# A minibinder against a flavodoxin domain-containing protein

The binder covers a surface of this flavodoxin domain-containing protein made of several β-strands, the loops between them and one face of a neighbouring helix. Much of it is hydrophobic, with scattered acidic side chains and an arginine on the helix.

Target sequence: MRRIVYAGSTFYTGDTLAETLLEYARALARHGIADTVFVPGRTTQGDYDRVELLLGPASQIVSEPVELMGAELEDADLVAHLQELTEQLAPRKPQTESAEEADETDARDYDERL

Starting binder sequence: SQIVLASPEQQLRGGREMLRVMSERAERYFDPEELREFRRAVDETAAAIDRLGPDEIEEFQRLFARLIRLFVEYFRRH

This is the structural model for those sequences.
């Protein structure tokens, strides 16, 4: 379990969820874009809550390890989804393929001539 | 501990995109009174961003955290 501090509020979520969430938040911040995500969490009172986060360059997220606070929260579908979104933001193109893809994806090339 | 926080310059530069996303979501989901109140808060935050530089990043962070909490609070009602 990890304690998440976000926008002056605190909630708790599972280790894998927290790690995956922070990696996505880093990717969004690097690209200067924002997204909203729902994360399963527990309040400081121990109640289950659906936590909405706005992630991006102007939001801060802190994750701290804590002792187990009951059953660990897991959501494999959310983890897989966030990991996929993170990979889409972190391009790893082979150099040998970039020339052809650049030709096909360079639709914005004429806007910057000014 | 792990922290995700952009540099002061990136936060100031990215703040407009964050305002845009929050406003777009608010227009889709908030009721008219919530939207009116939220837009006022967005306008106040936007005005403050225009006068803040990297030396005042703590004030920027406080204003943005307050706005994000208001956004999250209204969003949870829907």
């Amino acid at each position: 379990m990890r304690r998440i501090v976000y926008a002056g509020s605190t909630f708790y979520t599972g280790d894998t969820l927290a790690e995956t969430l922070l990696e996505y938040a880093r990717a969004l911040a690097r690209h200067g874009i924002a997204d909203t995500v729902f994360v399963p969490g527990r309040t400081t009172q121990g109640d289950y809550d659906r936590v909405e986060l706005l992630l991006g360059p102007a939001s801060q997220i802190v994750s701290e390890p804590v002792e187990l606070m009951g059953a660990e929260l897991e959501d494999a579908d959310l983890v897989a989804h966030l990991q996929e979104l993170t990979e889409q933001l972190a391009p790893r193109k082979p150099q040998t393929e970039s020339a052809e893809e650049a030709d096909e994806t360079d639709a914005r090339d004429y806007d910057e001539r000014l | 501990s792990q922290i995700v926080l952009a540099s002061p310059e990136q936060q100031l530069r990215g703040g407009r995109e964050m305002l845009r996303v929050m406003s777009e979501r608010a227009e889709r989901y908030f009721d008219p009174e919530e939207l009116r109140e939220f837009r006022r808060a967005v306008d106040e935050t936007a005005a403050a961003i225009d006068r803040l530089g990297p030396d005042e990043i703590e004030e920027f962070q406080r204003l943005f955290a307050r706005l994000i909490r208001l956004f999250v609070e209204y969003f949870r009602r829907h």

The 78-residue binder pairs its N-terminal strand with the target strand running from Ile61 to Ser63, and lays its first and third helices across the adjoining surface. All structures and outcomes here are computed, and none has been tested experimentally. Each variant mutates the running best, initially the starting design, and is compared with it.

## Met18Tyr

Predicted binding with Met18Tyr worsens sharply. Met18, on the binder's first helix, lies along the target's Leu54 to Ser59, where a strand runs into a loop. With tyrosine, the binder cannot be placed reliably. A flexible methionine can follow this contour, whereas a rigid ring probably cannot.

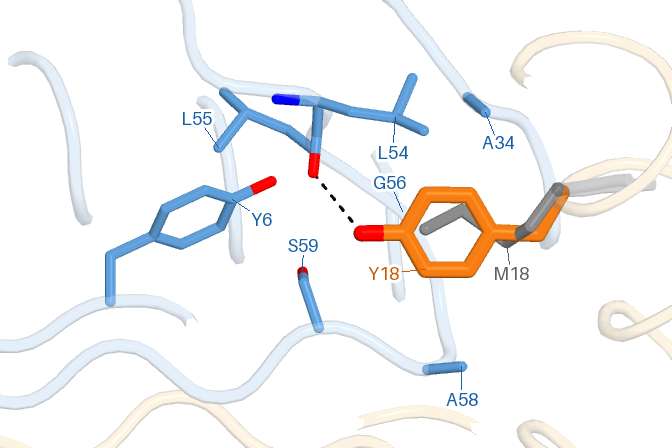
Met18Tyr near the target's Leu54, Gly56 and Ser59, with the old side chain gray, the new one orange and target residues blue. Only one of the repeated predictions is pictured each time, with dashes for its possible hydrogen bonds; the description keeps to bonds found in a majority of the models.

## Val21Ile

Val21Ile seems to diminish predicted affinity. Val21, a turn further along the same helix, rests on the target's Ala34. The isoleucine variant has no dependable docked structure, so it is only an inference that the extra carbon crowds this spot.

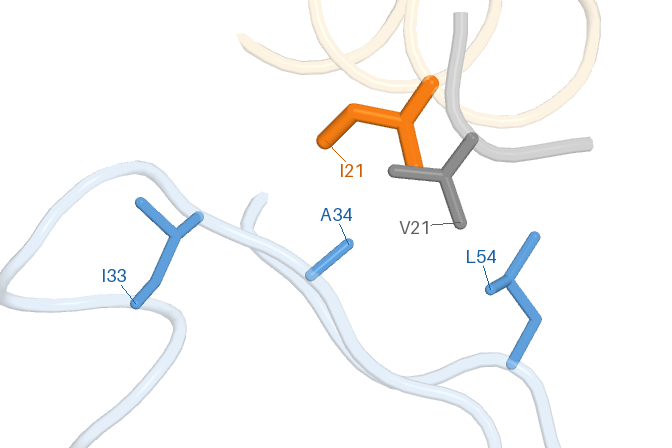
Val21Ile with the target's Ile33, Ala34 and Leu54.

## Met18Phe

The Met18Phe variant is predicted to bind much worse. Methionine's contacts along the target loop again give way to an uncertain binding mode. Since phenylalanine lacks tyrosine's hydroxyl, the ring itself is the likely problem.

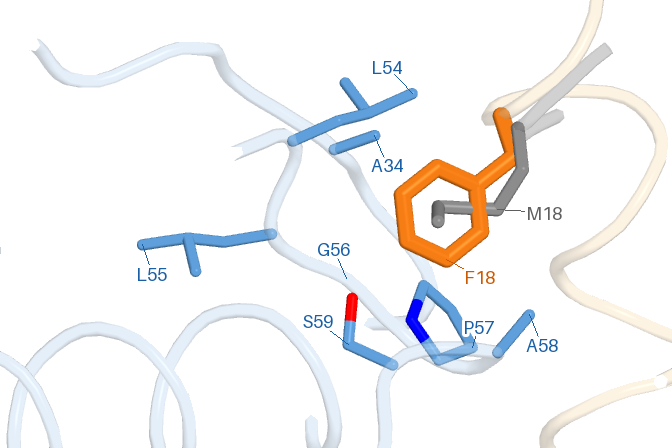
Met18Phe beside the target's Ala34 and Leu54 through Ser59.

## Phe64Tyr

Modelled binding with Phe64Tyr worsens. Phe64, on the binder's third helix, leans against the target's Ala58, and with tyrosine no convincing complex emerges. The added hydroxyl may lack room or a polar partner.

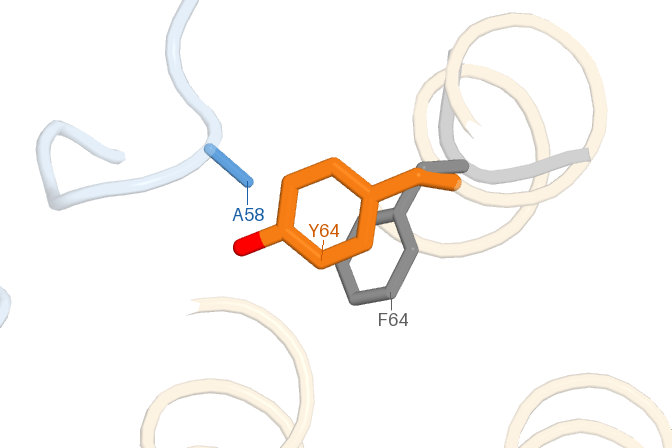
Phe64Tyr next to the target's Ala58.

## Ile3Val and Met18Glu

Together, Ile3Val and Met18Glu seem to enhance predicted affinity. In the binder's strand, Val3 touches the target's Val62 just as isoleucine did. Glu18 keeps much of methionine's packing, reaches the target's Ala34, and hydrogen-bonds to the backbone of Ala58 and Ser59 and to the Ser59 side chain. The binder's Ala6 also gains a backbone hydrogen bond to the target's Pro57.

A carboxylate on a slim side chain plausibly suits a loop with free hydrogen-bond donors, though neither mutation is tried alone and the credit cannot be divided. Both enter the running best.

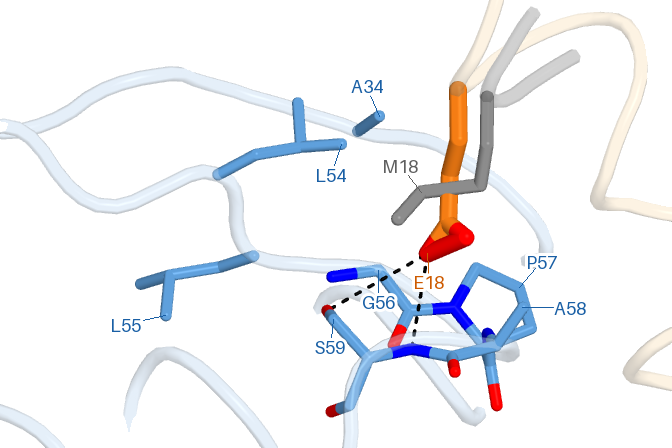
Met18Glu with the target's Ala34 and Leu54 through Ser59.

## Gln2Val

The Gln2Val variant is expected to bind worse. Like glutamine, valine at this strand position touches the target's Leu22 and pairs with the backbone of Ser63. Further along, the binder's Val4 stops packing against the target's Ile61, and the Ala6 bond to Pro57 disappears. A longer, polar side chain may suit the site better, although the local contacts do not show why.

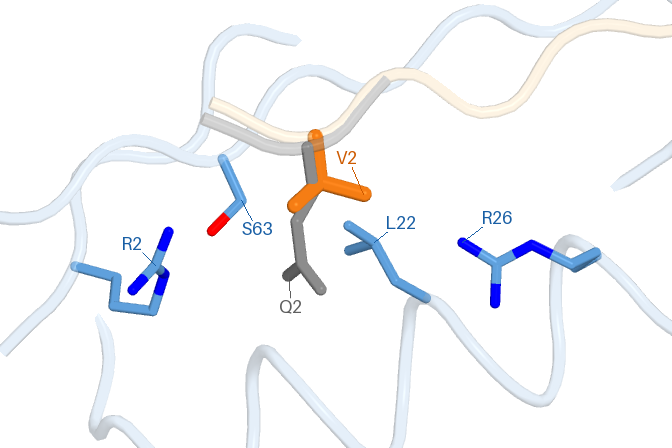
Gln2Val among the target's Arg2, Leu22, Arg26 and Ser63.

## Phe71Met

Predicted binding with Phe71Met worsens greatly. In the running best, this third-helix ring lies against the target's Glu52, while the methionine variant has no well-defined placement. A broad, rigid side chain may be needed to seat the helix on the target's strands.

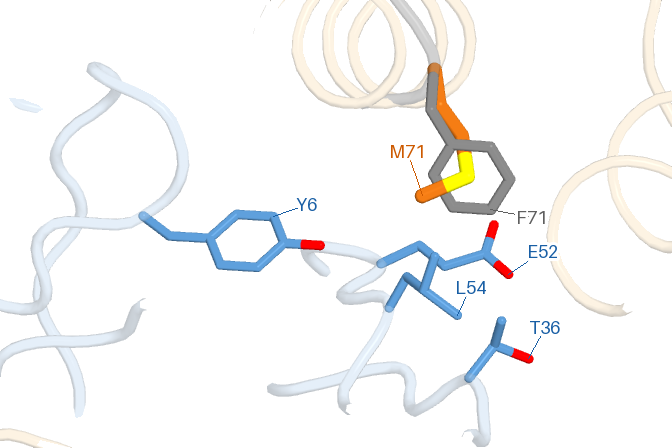
Phe71Met near the target's Tyr6, Thr36, Glu52 and Leu54.

## Phe75Asn

Phe75Asn seems to leave predicted affinity intact. Near the binder's C-terminus, packing against the target's Phe38 and Glu52 is exchanged for a hydrogen bond to Glu52, and the binder's Phe71 loses its contact with that glutamate. The polar bond may offset the lost packing. The running best keeps Phe75.

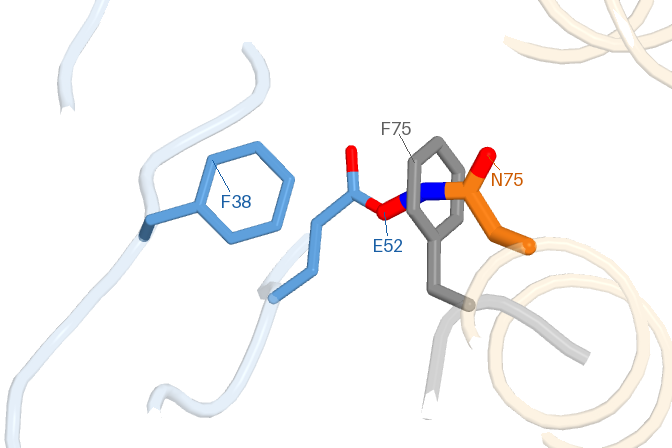
Phe75Asn with the target's Phe38 and Glu52.

## Glu17Asn and Val72His

With Glu17Asn and Val72His, the modelled interface binds worse. On the binder's first helix, Glu17 only grazes the target loop from Gly32 to Ala34, whereas asparagine hydrogen-bonds to the Gly32 backbone. On the third helix, Val72 lies against the target's Tyr6, and histidine meets Val51 instead. Either mutation could be responsible, and the new hydrogen bond does not rescue the pair.

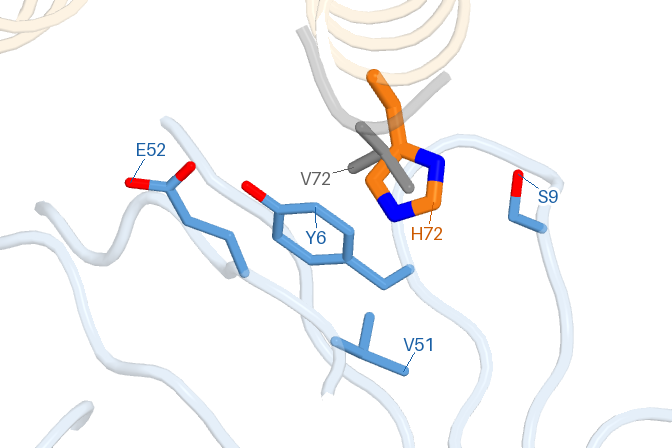
Val72His among the target's Tyr6, Ser9, Val51 and Glu52.

## Ile57Leu

Computed binding with Ile57Leu worsens. Neither side chain at this third-helix position makes lasting contact with the target, yet the binder's Val4 loses its packing on the target's Ile61, and the binder's Ala6 comes away from Pro57. The effect is presumably indirect, perhaps through the binder's own packing.

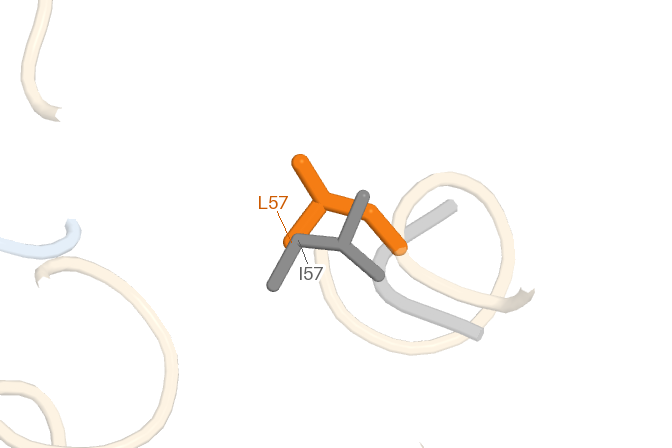
Ile57Leu, with no target residue close enough to draw.

## Ile68Ala

Ile68Ala seems to enhance predicted affinity. Isoleucine projects from the third helix onto the target's Tyr6, Ala7 and Leu54, while alanine merely brushes the first two. The binder also loses Val4's packing on the target's Ile61, Ala6's bond to Pro57 and one of Glu18's bonds to Ser59. These losses do not explain a gain, though removing bulk may let the helix settle more comfortably. Ala68 joins the running best.

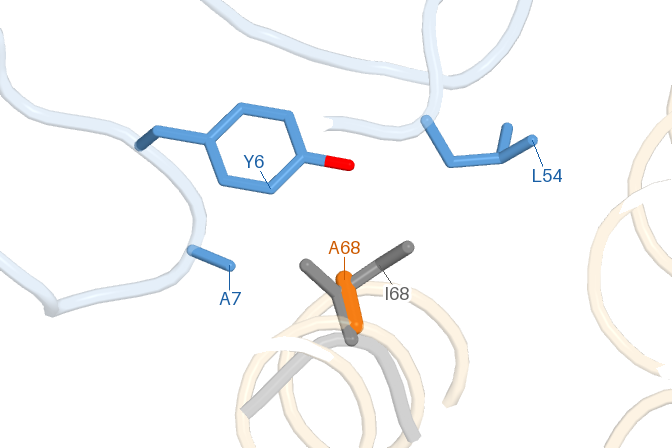
Ile68Ala opposite the target's Tyr6, Ala7 and Leu54.

## Gln2Glu

The Gln2Glu variant is predicted to bind better. Glutamate retains the contacts with the target's Leu22 and Ser63 and adds a salt bridge to Arg26. The binder's Val4 and Ala6 recover their contacts with the target's Ile61 and Pro57, and its Leu5 reaches Ala58. Glutamate and glutamine are nearly the same shape, so charge is the likely benefit. Glu2 is carried forward.

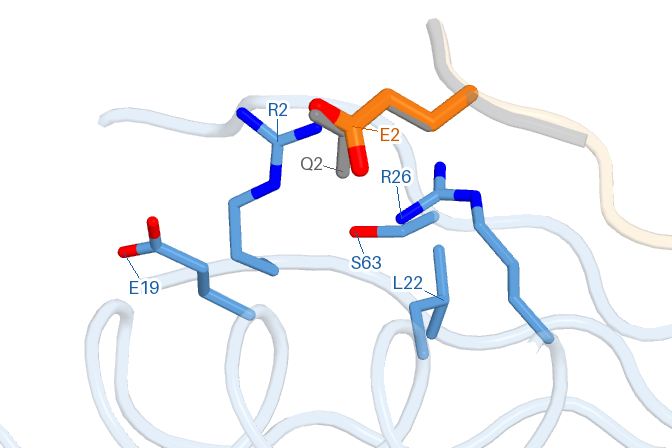
Gln2Glu with nearby target residues, including Leu22, Arg26 and Ser63.

## Ala6Gly

Modelled binding with Ala6Gly holds. In the loop after the binder's strand, glycine keeps the backbone bond to the target's Pro57 but gives up the packing. The binder's Glu2 and Phe71 also lose touch with the target's Leu22 and Thr36, respectively. The methyl group appears dispensable, but with no gain, Ala6 stays.

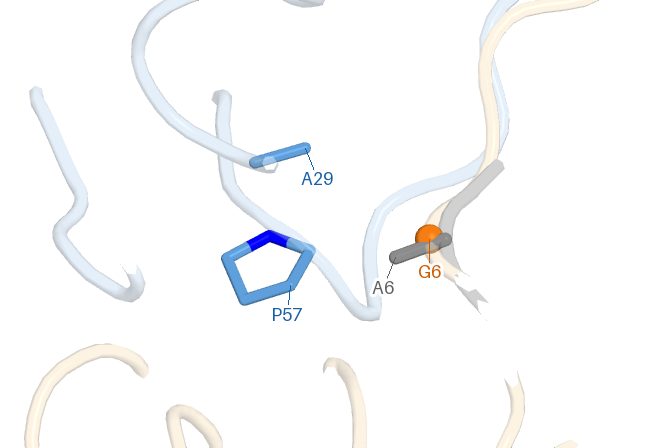
Ala6Gly near the target's Ala29 and Pro57.

## Glu17Arg and Phe75His

Glu17Arg with Phe75His seems to diminish predicted affinity severely. Arginine rests on the target's Ile33, which glutamate only skimmed. Histidine preserves the packing on the target's Phe38 and Glu52 and adds a hydrogen bond to Glu52. Elsewhere, the binder's Val21 and Phe71 part from the target's Asp35 and Thr36, respectively.

These contacts hardly account for so large a drop. The earlier tolerance of asparagine at binder position 75 casts suspicion on the charge reversal at 17, but that mutation is never isolated.

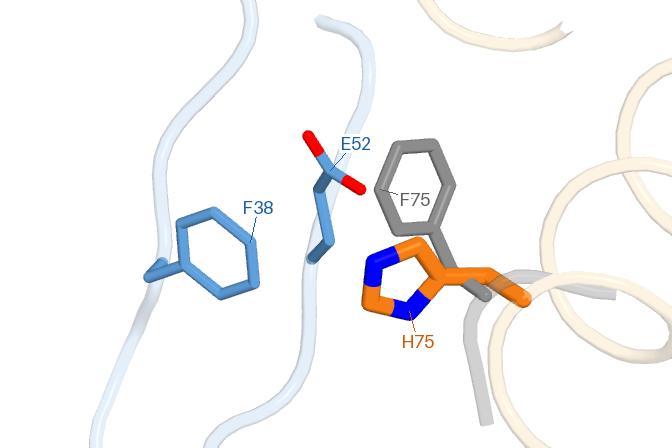
Phe75His beside the target's Phe38 and Glu52.

## Glu56Asp

The Glu56Asp variant is expected to bind no differently. The mutation preserves the charge in a binder loop that has no persistent target contact before or after, which probably explains the indifference. The running best is unchanged.

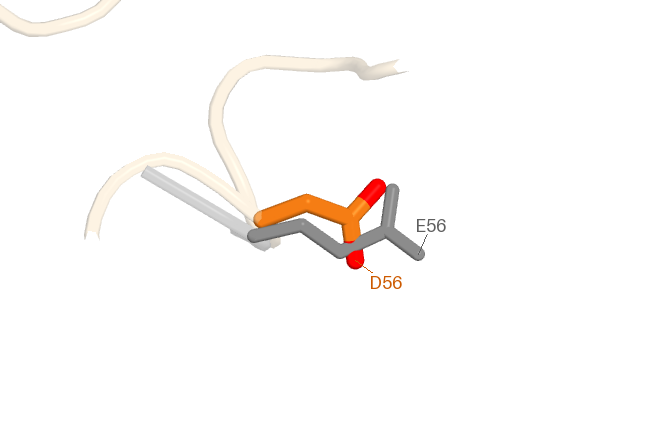
Glu56Asp, with no target residue near enough to show.

## Val4Leu and Phe60Met

Predicted binding with Val4Leu and Phe60Met worsens dramatically. In the binder's strand, Leu4 keeps valine's contacts with the target's Ala25, Arg26 and Ile61 but loses Leu22. On the third helix, Met60 abandons phenylalanine's contact with the target's Ala58.

The binder's Leu5, Ala6 and Glu18 each lose a contact with the target's Pro57–Ala58 segment, while its Arg25 and Ala68 gain contacts elsewhere. The grip on that loop appears to loosen, through either mutation or both.

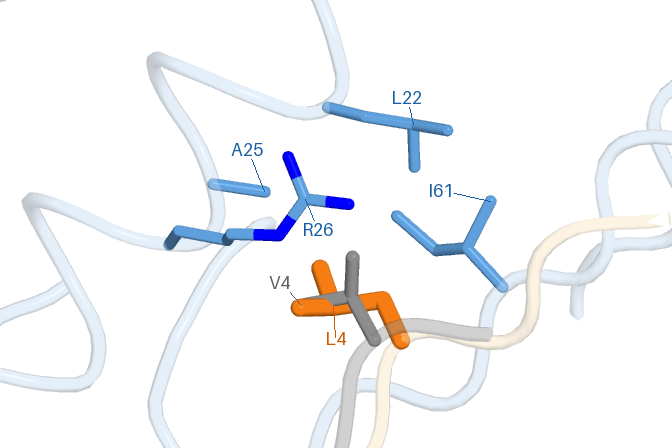
Val4Leu with the target's Leu22, Ala25, Arg26 and Ile61.

## Ser7Pro and Gln10Glu

Ser7Pro and Gln10Glu seem to leave predicted affinity intact. Binder position 7, in a loop, stays clear of the target. At the start of the first helix, Gln10 skims the target's Pro57, and glutamate skims both Pro57 and Ala29. The binder's Ala68 gains packing on the target's Tyr6 as its Glu2 leaves Leu22. Both mutated sites look peripheral, and neither change is kept.

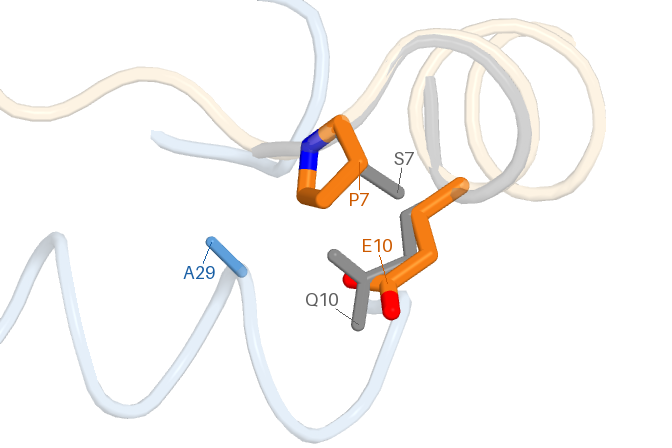
Gln10Glu and Ser7Pro near the target's Ala29.

## The overall best design

The best design carries Gln2Glu, Ile3Val, Met18Glu and Ile68Ala. It is predicted to bind far better than the starting design, with a confidently modelled interface.

Final binder sequence: SEVVLASPEQQLRGGREELRVMSERAERYFDPEELREFRRAVDETAAAIDRLGPDEIEEFQRLFARLARLFVEYFRRH

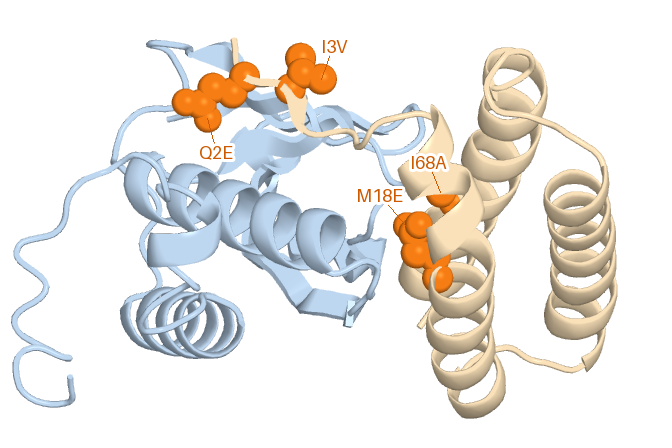
The final complex, with the target pale blue, the binder pale orange and the side chains that differ from the start as orange spheres.

## What this target wants from a binder

The predictions favor a binder strand paired with the target's Ile61 and Ser63, with glutamate at binder position 2 reaching the target's Arg26 and Val4 set against the target helix. At binder position 18 they favor a slim side chain along the target's Leu54–Ser59 segment. The best design uses glutamate, introduced alongside Val3, to hydrogen-bond to that loop.

On the binder's helices, they favor Val21 against the target's Ala34, Phe64 against Ala58, Phe71 over Thr36 and Glu52, and a small residue at 68. The binder's Arg25 and Arg76 supply salt bridges to the target's Glu52 and Asp49, though neither is varied. Binder positions 6, 7, 10, 56 and 75 tolerate certain replacements.

The predictions argue most strongly against aromatic rings at binder position 18 and methionine at 71, and also against Val2, Ile21, Leu57 and Tyr64. The binder's Val4, Glu17, Phe60 and Val72 are safest left alone, although the evidence for each comes only from paired mutations.